# Side-chain swaps in a minibinder for 8-oxo-dGTP diphosphatase

The target, 8-oxo-dGTP diphosphatase from Burkholderia pseudomallei: MSGEVTNAAAPAATGRKVTEVAVGVLVRPDGRYLLAQRLIGKPYEGYWEFPGGKLEAGESVEAALARELHEELGIAVTECHRWHMLEHDYPHAYVRLYFCKVTGWTGEPHSREGQAFVWQHLPVDVAPLLPAALPVLELLAREQGDAQQ

The starting design, a 70-residue minibinder with three helices: DEEEKKSILQMLIELRENLEKNKDKLSKEKVEKLEKMIDKMYIALMKGEVEAYELDQMAEIMKQEIKEGQ

Folding the sequences together gives this model.
């Protein structure tokens, strides 16, 4: 995914449809990150990505992410904050991806939709990765390097 | 929306054409993988199991993969 931040004109001013997506970077105290495998039947099935989903009308990013993570993993988010936002102007939608770090939840993550998931240290050892996950993983690796300096 | 769906279908047709035009630059395994991926994109669109922006993302990624070769 081309996840670069752009200075494009506001989509509402141009009449473009805006699609907003919440993406969860779940972080355990031991520094592991959760990756989920794309469901059978979807394009790129079997590829690994970060969990999340599209915002519903009137929904905040945090609410959408909490709802999606409950639906997918059965957890109740208790600590979440926005981390990065990426925009891209696609042929059929102007997309905003809100990456949020999720550092607190209740319940044990488990597959509620049939998708597999794994906890991973960096560098991750699952394959294949959805290309859109690569910029996120790169940013996370940079943070680890900066924190150790 | 039928007009949006028609536009997406045209995009997928063009993606397959791009792959065909460039398949001599790609391994046989890569071509087969990408053809199967395009098929899955068509199926997901027809079943309504994917958002338009997701197909846009995937098409962009695939165009780059085809351009880079291997």
């Amino acid at each position: 995914m081309s996840g670069e931040v752009t200075n494009a004109a506001a989509p509402a001013a141009t009449g473009r449809k805006v699609t907003e997506v919440a993406v969860g970077v779940l972080v355990r105290p031991d520094g592991r990150y959760l990756l989920a495998q794309r469901l059978i039947g979807k394009p790129y099935e079997g590829y690994w990505e970060f969990p999340g989903g599209k915002l519903e009308a009137g929904e905040s990013v945090e609410a959408a992410l909490a709802r999606e993570l409950h639906e997918e993993l059965g957890i109740a988010v208790t600590e979440c904050h926005r981390w990065h936002m990426l925009e891209h102007d696609y042929p059929h939608a102007y997309v905003r991806l809100y990456f949020c770090k999720v550092t607190g939840w209740t319940g044990e993550p488990h597959s509620r939709e049939g998708q597999a998931f794994v906890w991973q240290h960096l560098p991750v050892d699952v394959a294949p990765l959805l290309p859109a996950a690569l910029p996120v993983l790169e940013l996370l690796a940079r943070e680890q390097g900066d924190a150790q300096q | 929306d039928e007009e949006e769906k028609k536009s997406i279908l045209q995009m997928l047709i063009e993606l397959r054409e791009n792959l065909e035009k460039n398949k001599d630059k790609l391994s046989k395994e890569k071509v087969e993988k990408l053809e199967k991926m395009i098929d899955k994109m068509y199926i997901a669109l027809m079943k309504g199991e994917v958002e338009a922006y997701e197909l846009d993302q995937m098409a962009e990624i695939m165009k780059q993969e085809i351009k880079e070769g291997q």

The site on the target includes a loop from Gly41 to Glu45, with Tyr47 and Pro131 nearby, and a stretch running through Tyr90, Pro91 and His92. Strand residues Thr19, Val21, Lys54 and Val95 provide further surface. All structures and binding changes here are computed, not measured.

## M41V+Y53R+Q57M

What verdict would you give M41V+Y53R+Q57M for binding the target? Very unfavourable; predicted binding drops sharply.

In the starting binder, Met41 rests on target Pro43, Tyr53 covers target Thr19, Val21 and Val95, and Gln57 lies against target Tyr90. The candidate cannot be placed reliably. Putting charged arginine on a largely nonpolar patch is one plausible cause, though any of the swaps could contribute.

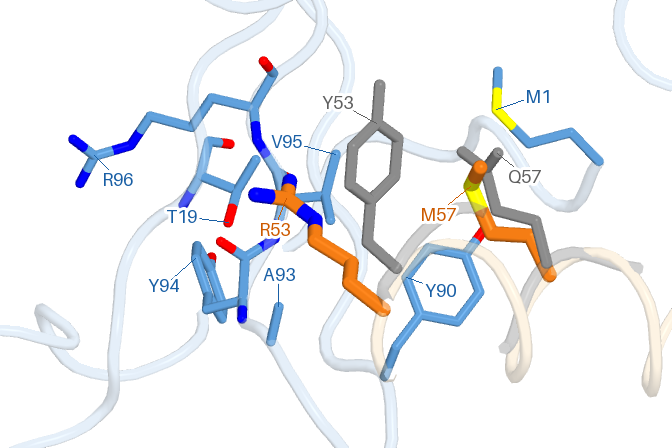
Y53R and Q57M laid onto the earlier pose near target Thr19, Tyr90 and Val95, with old side chains gray, new ones orange and target residues blue. Dashes in these pictures mark polar contacts in a single prediction; some don't hold up in repeat predictions, and the text doesn't count them.

## I8Q+K40Y+E51W

Which better describes I8Q+K40Y+E51W: a stronger binder than the running best, or a weaker one? A far weaker one, by prediction.

Binder Lys40 and Glu51 form salt bridges with target Glu45 and Lys54, while binder Ile8 touches target His92. Uncharged aromatic rings cannot replace those bridges, but with no dependable pose for the candidate, the cause remains uncertain.

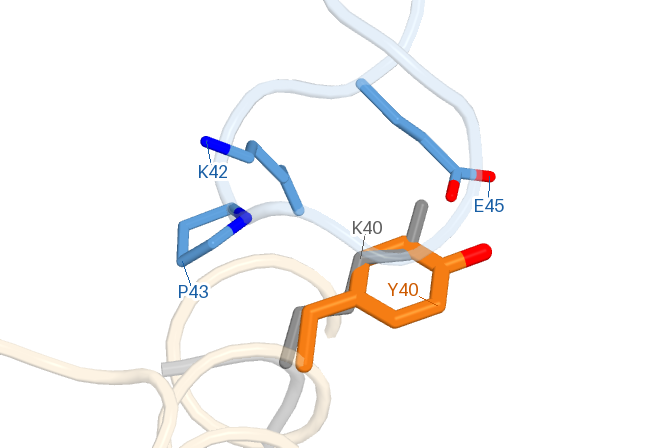
K40Y laid onto the earlier pose beside target Lys42, Pro43 and Glu45.

## S7D+M11R+E49W

How does S7D+M11R+E49W compare with the running best? It is predicted to underperform badly.

Before the swaps, binder Ser7 hydrogen-bonds to target His92 and binder Met11 lies against it; binder Glu49 only grazes target Lys42. Afterwards, no convincing bound arrangement emerges. The new charges around the histidine may be poorly tolerated.

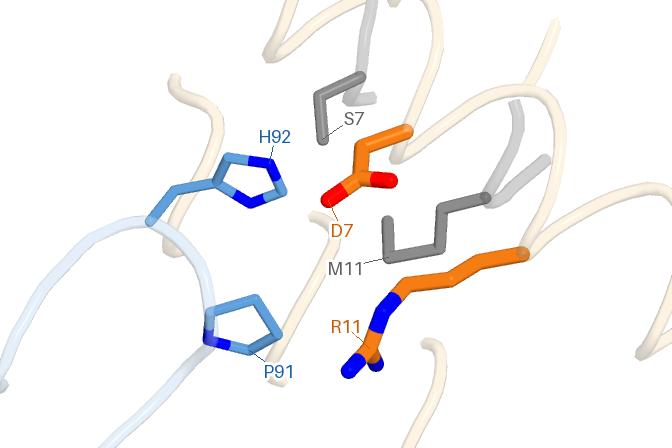
M11R and S7D beside target Pro91 and His92.

## M37N+K40L

Does M37N+K40L help or hurt? It helps predicted binding, and this candidate becomes the running best.

Binder Asn37 keeps methionine's contact with target Tyr44 and adds a hydrogen bond to its backbone. Binder Leu40 gives up the salt bridge to target Glu45 and settles against target Gly41, Lys42 and Pro43, while binder Lys36 takes over the bridge. The pair seems to fit the loop more closely without sacrificing the charge pairing.

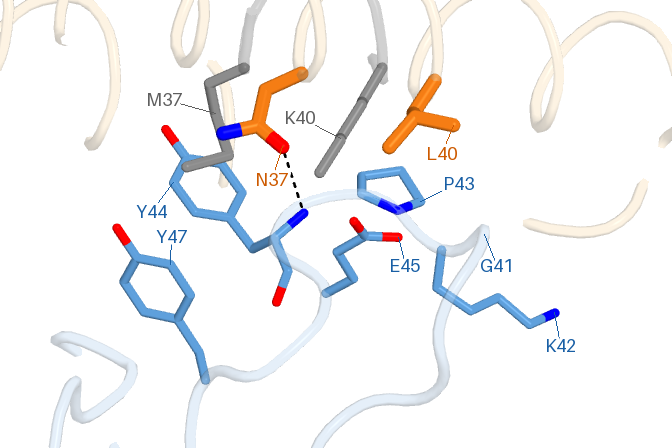
K40L and M37N along the target loop from Gly41 to Glu45.

## I61L+K67E

Would I61L+K67E likely compromise the binder's hold on the target? Unlikely; the modelled hold tightens, and both swaps are carried forward.

Binder Leu61 touches target Tyr44 and Pro131 just as isoleucine does, and binder position 67 makes no lasting contact with either side chain. The contacts do not explain the gain. Leucine's shape may fit better, or the charge reversal may act indirectly.

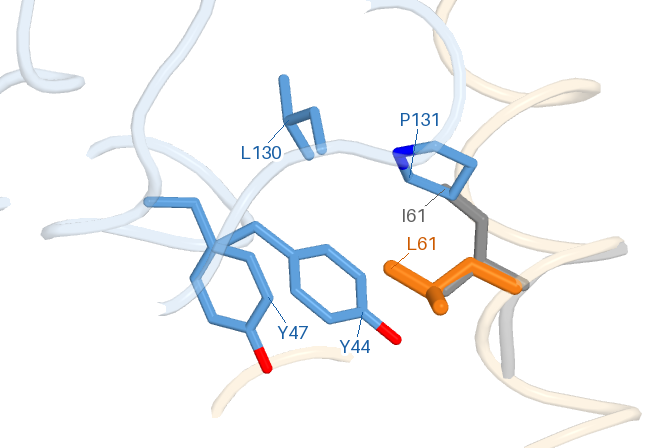
I61L near target Tyr44, Tyr47, Leu130 and Pro131.

## L40A+D56H+E60Q

What verdict does L40A+D56H+E60Q deserve? Strongly unfavourable; computed binding falls a long way.

Binder Asp56 hydrogen-bonds to both the backbone and side chain of target His92; histidine trades these for a bond to the backbone of target Pro91. The pose shifts, and binder Ile8 and Met11 leave target His92. Binder Ala40 reaches only target Pro43, while binder position 60 stays peripheral. Losing the aspartate's bonds and the leucine's reach may both matter.

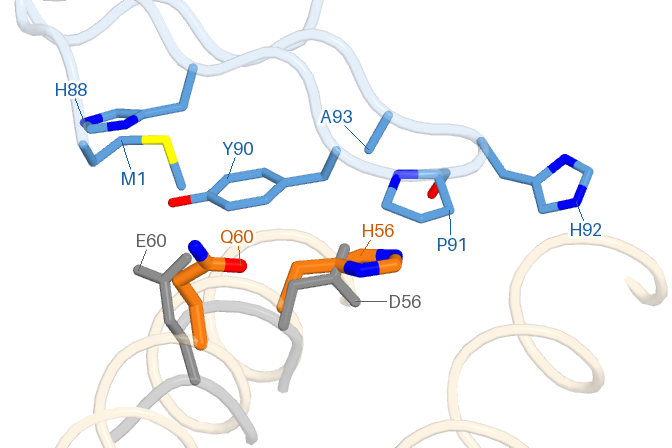
D56H and E60Q near target His88, Tyr90, Pro91 and His92.

## N37E+E60Y

Is N37E+E60Y a stronger binder than the running best, or a weaker one? A weaker one, as modelled.

Binder Glu37 preserves asparagine's contacts with target Tyr44, and binder Tyr60 leans on target His88 and Tyr90, which glutamate only brushes. However, binder Leu40 loses target Gly41, and binder Leu61 and Glu65 stop packing against target Tyr44. Added contact in one place need not improve the whole interface.

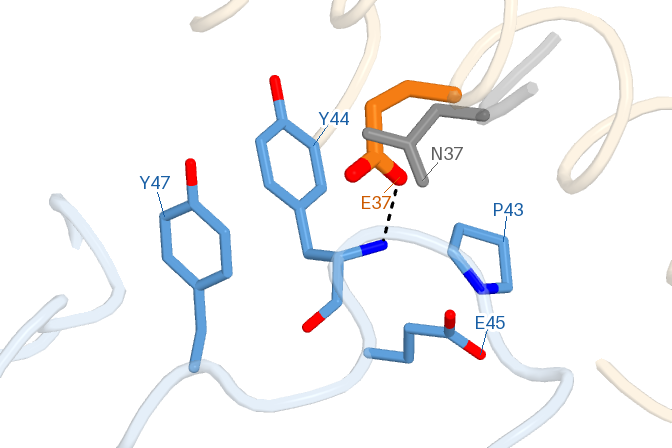
N37E beside target Pro43, Tyr44, Glu45 and Tyr47.

## E4S+M11E+E65W

How does E4S+M11E+E65W fare against the running best? It is expected to fall far short.

The swaps remove binder Glu4's salt bridge to target Lys17, put a charge where binder Met11 meets target His92, and replace binder Glu65, which hydrogen-bonds to target Tyr44 and Tyr47. No trustworthy pose results, and the damage could come from any of these regions.

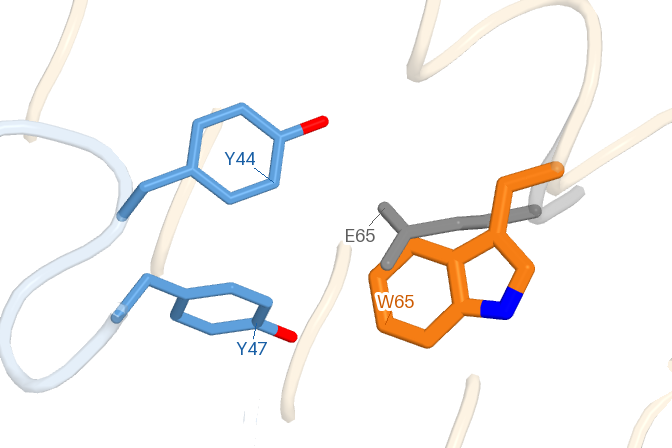
E65W beside target Tyr44 and Tyr47.

## Y53W+L61Q

Does Y53W+L61Q help or hurt? It hurts predicted binding.

Binder Trp53 keeps tyrosine's partners and also reaches target Tyr90. Binder Gln61 retains target Pro131 but loses target Tyr44, and binder Met11 loses target His92. A polar amide may suit the space between tyrosine and proline rings less well than leucine does.

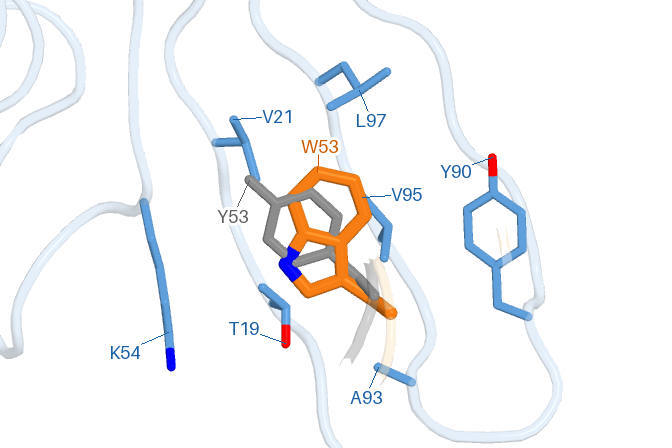
Y53W among target Thr19, Val21, Tyr90 and Val95.

## E4L+L61E

Would E4L+L61E likely compromise the binder's hold? Yes, the predicted hold loosens.

Binder Leu4 touches target His92 in place of glutamate's salt bridge to target Lys17. Binder Glu61, like glutamine, keeps target Pro131 and loses target Tyr44. This again suggests a nonpolar preference at position 61, although the missing bridge may contribute.

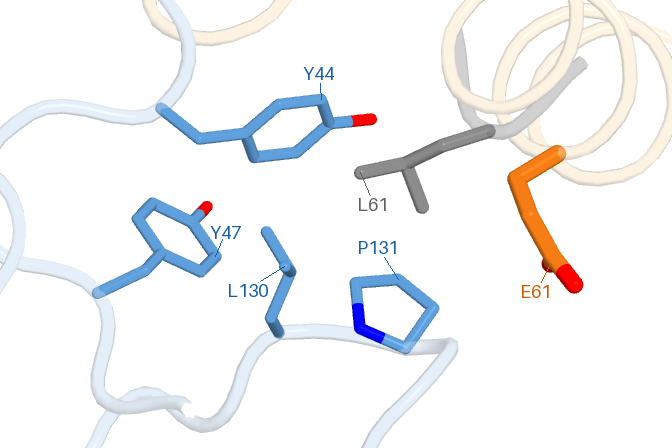
L61E near target Tyr44, Tyr47, Leu130 and Pro131.

## A52H+D56W+M62L

What verdict would you give A52H+D56W+M62L? Very unfavourable; modelled binding goes down steeply.

Binder Trp56 still lies against target Tyr90, Pro91 and His92, but makes none of aspartate's hydrogen bonds. Binder Ile8 and Met11 again lose target His92. Binder His52 lacks even alanine's glancing contact, while binder Leu62 keeps methionine's contact with target Tyr44. As with D56H, a ring seems a poor substitute for the small hydrogen-bond acceptor.

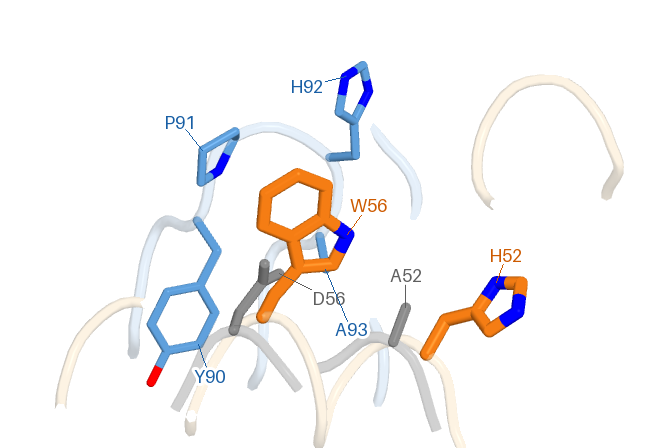
D56W and A52H beside target Tyr90, Pro91, His92 and Ala93.

## M41I+E60V

Which describes M41I+E60V: stronger than the running best, or weaker? Much weaker, according to the prediction.

Binder Ile41 stays on target Pro43, and binder Val60 meets target Tyr90 more fully than glutamate does, so the contacts leave the loss unexplained. Both new side chains branch close to the backbone, which generally suits helices less well, and the swap at 60 also removes a negative charge.

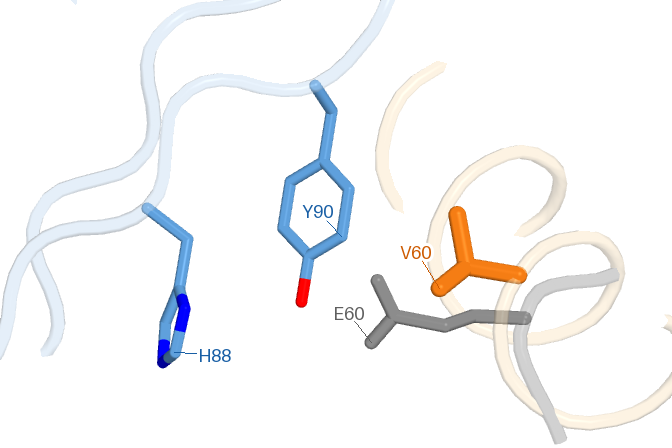
E60V beside target His88 and Tyr90.

## E51D+Q57I

How does E51D+Q57I measure up to the running best? It is predicted to roughly match it, and is not kept.

Binder Asp51 preserves the salt bridge to target Lys54, and binder Ile57 takes over glutamine's contact with target Tyr90. Binder Leu61 and Glu65 lose contacts with target Tyr44, perhaps offset by new packing around target Glu45 and His92. Losing those tyrosine contacts is therefore not always costly overall.

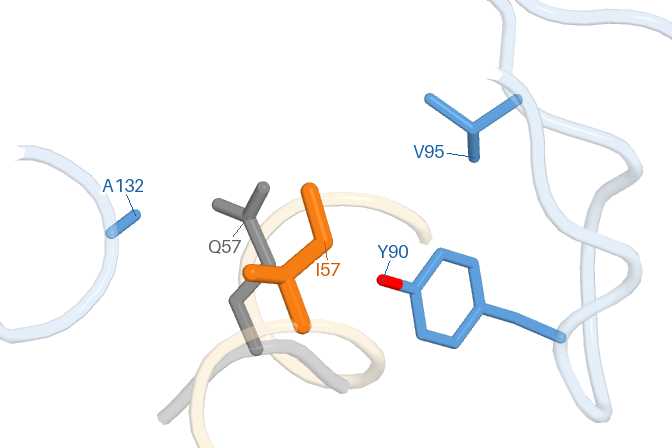
Q57I near target Tyr90, Val95 and Ala132.

## E60D+Q64R+E65Q

Does E60D+Q64R+E65Q help or hurt? It helps computed binding, making this candidate the running best.

Binder Asp60 remains acidic and only skims target Tyr90. Binder Arg64 just reaches target Pro131, whereas glutamine has no steady partner. Binder Gln65 keeps glutamate's hydrogen bonds to target Tyr44 and Tyr47. Such similar contacts do not account for the gain, and no single swap can take the credit.

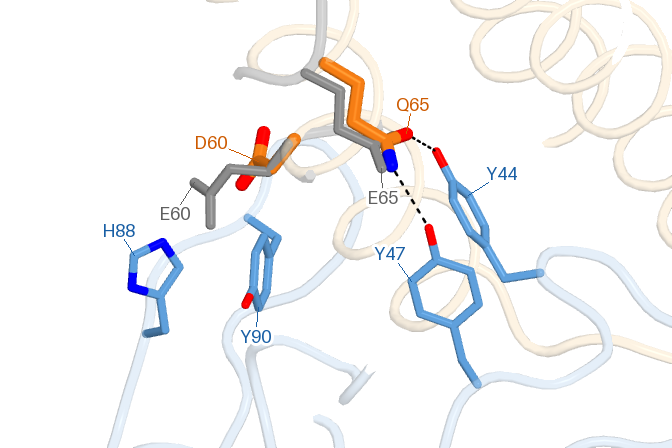
E65Q and E60D with target Tyr44, Tyr47, His88 and Tyr90.

## N37G+M41R

Would N37G+M41R likely compromise the hold on the target? Yes, it is predicted to weaken severely.

The candidate has no reliable placement. Glycine removes the side chain through which binder Asn37 engages target Tyr44, and may loosen the helix. Arginine introduces a charge where binder Met41 covers nonpolar target Pro43. Either could be responsible.

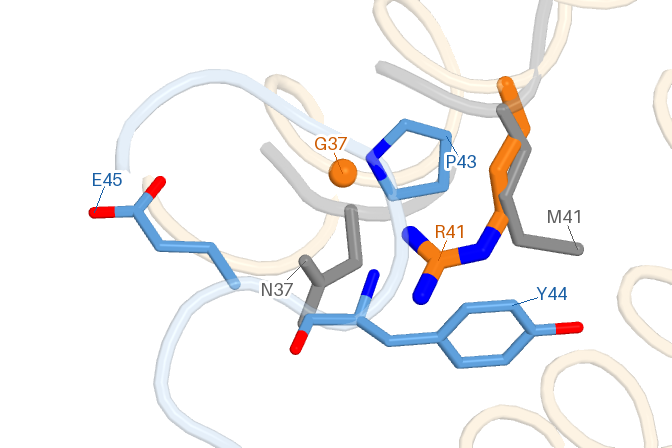
M41R and N37G beside target Pro43, Tyr44 and Glu45.

## Y53W+M58L

What verdict fits Y53W+M58L? Neutral; predicted binding is about flat, so the running best stands.

Binder Trp53 again adds target Tyr90 to tyrosine's contacts, and binder Leu58 sits against target Pro43 and Tyr44 as methionine does. Target His92 loses binder Met11 but gains packing from binder Ser7 and Ala52. Tryptophan appears tolerable here, which points toward L61Q as the liability in Y53W+L61Q without proving it.

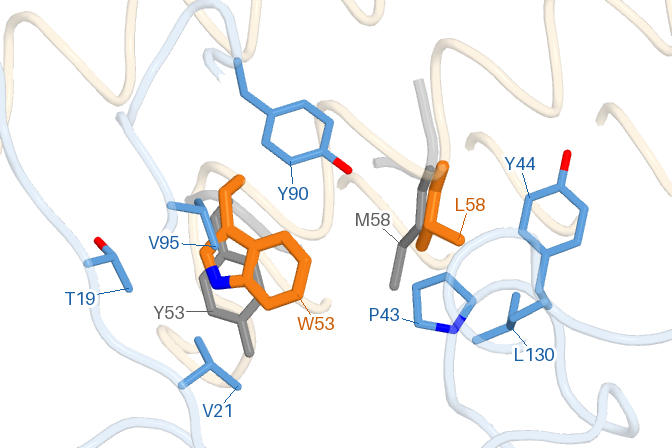
Y53W and M58L with target Val21, Pro43, Tyr44, Tyr90 and Val95.

## M41R+D60L

Is M41R+D60L stronger or weaker than the running best? Far weaker, as computed.

Binder Met41 rests on target Pro43, whereas binder Asp60 hardly reaches target Tyr90. As in the other M41R candidate, no credible pose emerges, making arginine the natural suspect. Yet every candidate without an acid at binder position 60 also fares worse, so leucine may share the blame.

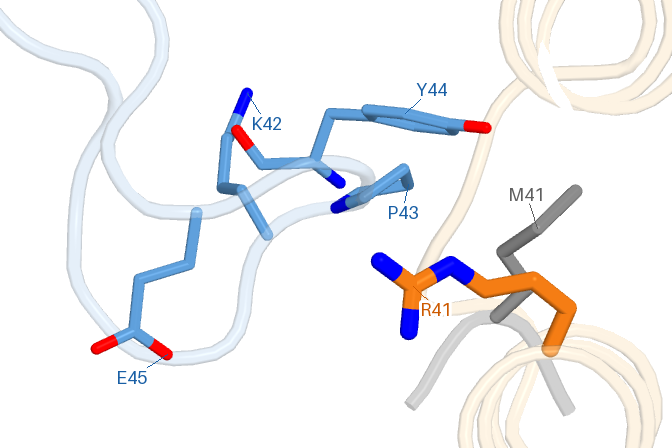
M41R beside target Lys42, Pro43, Tyr44 and Glu45.

## M11Q+E49W

How does M11Q+E49W compare with the running best? It is expected to underperform by a wide margin.

In the running best, binder Met11 touches target His92 and binder Glu49 forms a salt bridge with target Lys42. The candidate cannot be positioned with confidence. Glutamine's polarity or the lost charge could explain this, but neither swap is tested alone.

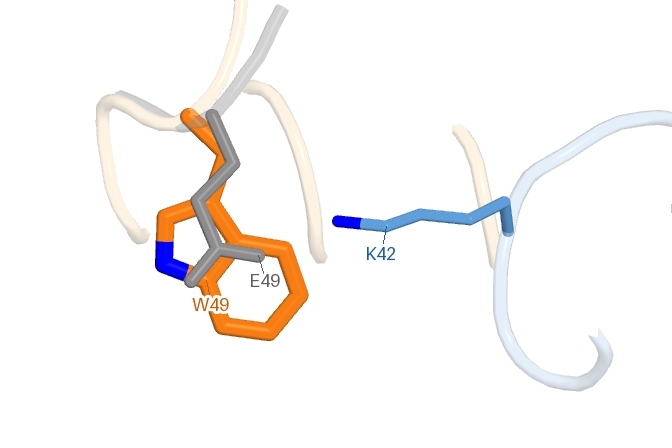
E49W laid onto the earlier pose beside target Lys42.

## What this target wants from a binder

The best design overall carries M37N+K40L+E60D+I61L+Q64R+E65Q+K67E. It has a confidently modelled interface and is predicted to bind far better than the starting design.

Its sequence: DEEEKKSILQMLIELRENLEKNKDKLSKEKVEKLEKNIDLMYIALMKGEVEAYELDQMADLMKRQIEEGQ

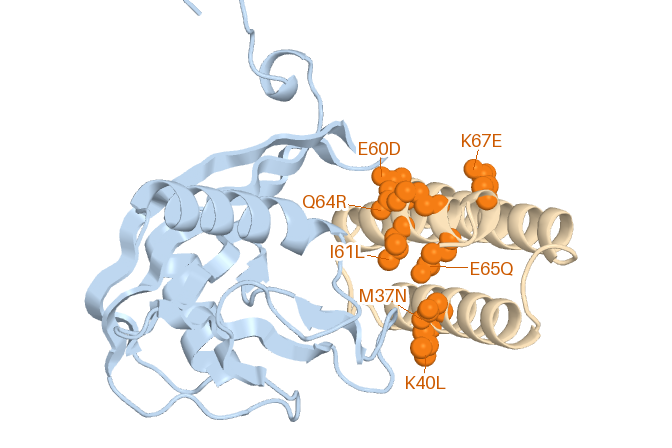
The whole final complex, with the target pale blue, the binder pale orange and side chains that differ from the start as orange spheres.

Around target His92, the predictions favour a small hydrogen-bond acceptor, binder Asp56, supported by binder Ser7 and nonpolar Ile8 and Met11. Over target Thr19, Val21 and Val95, they favour an aromatic ring at binder position 53, with tryptophan apparently an acceptable alternative to tyrosine.

Along the target's Gly41 to Tyr44 stretch and nearby Pro131, they favour nonpolar packing from binder Leu40, Met41, Met58, Leu61 and Met62. The amides of binder Asn37 and Gln65 supply hydrogen bonds to target Tyr44, with Gln65 also bonding to target Tyr47. Complementary charges complete the modelled interface: binder Glu4, Lys36, Glu49 and Glu51 pair with target Lys17, Glu45, Lys42 and Lys54, respectively.

The predictions disfavour rings at binder position 56, polar or charged residues at 11 and 61, valine, isoleucine or arginine at 41, and tryptophan at 49. They also favour keeping an acid at binder position 60, despite its scant contact. Because every candidate combines swaps, each preference is an inference from the pattern of outcomes.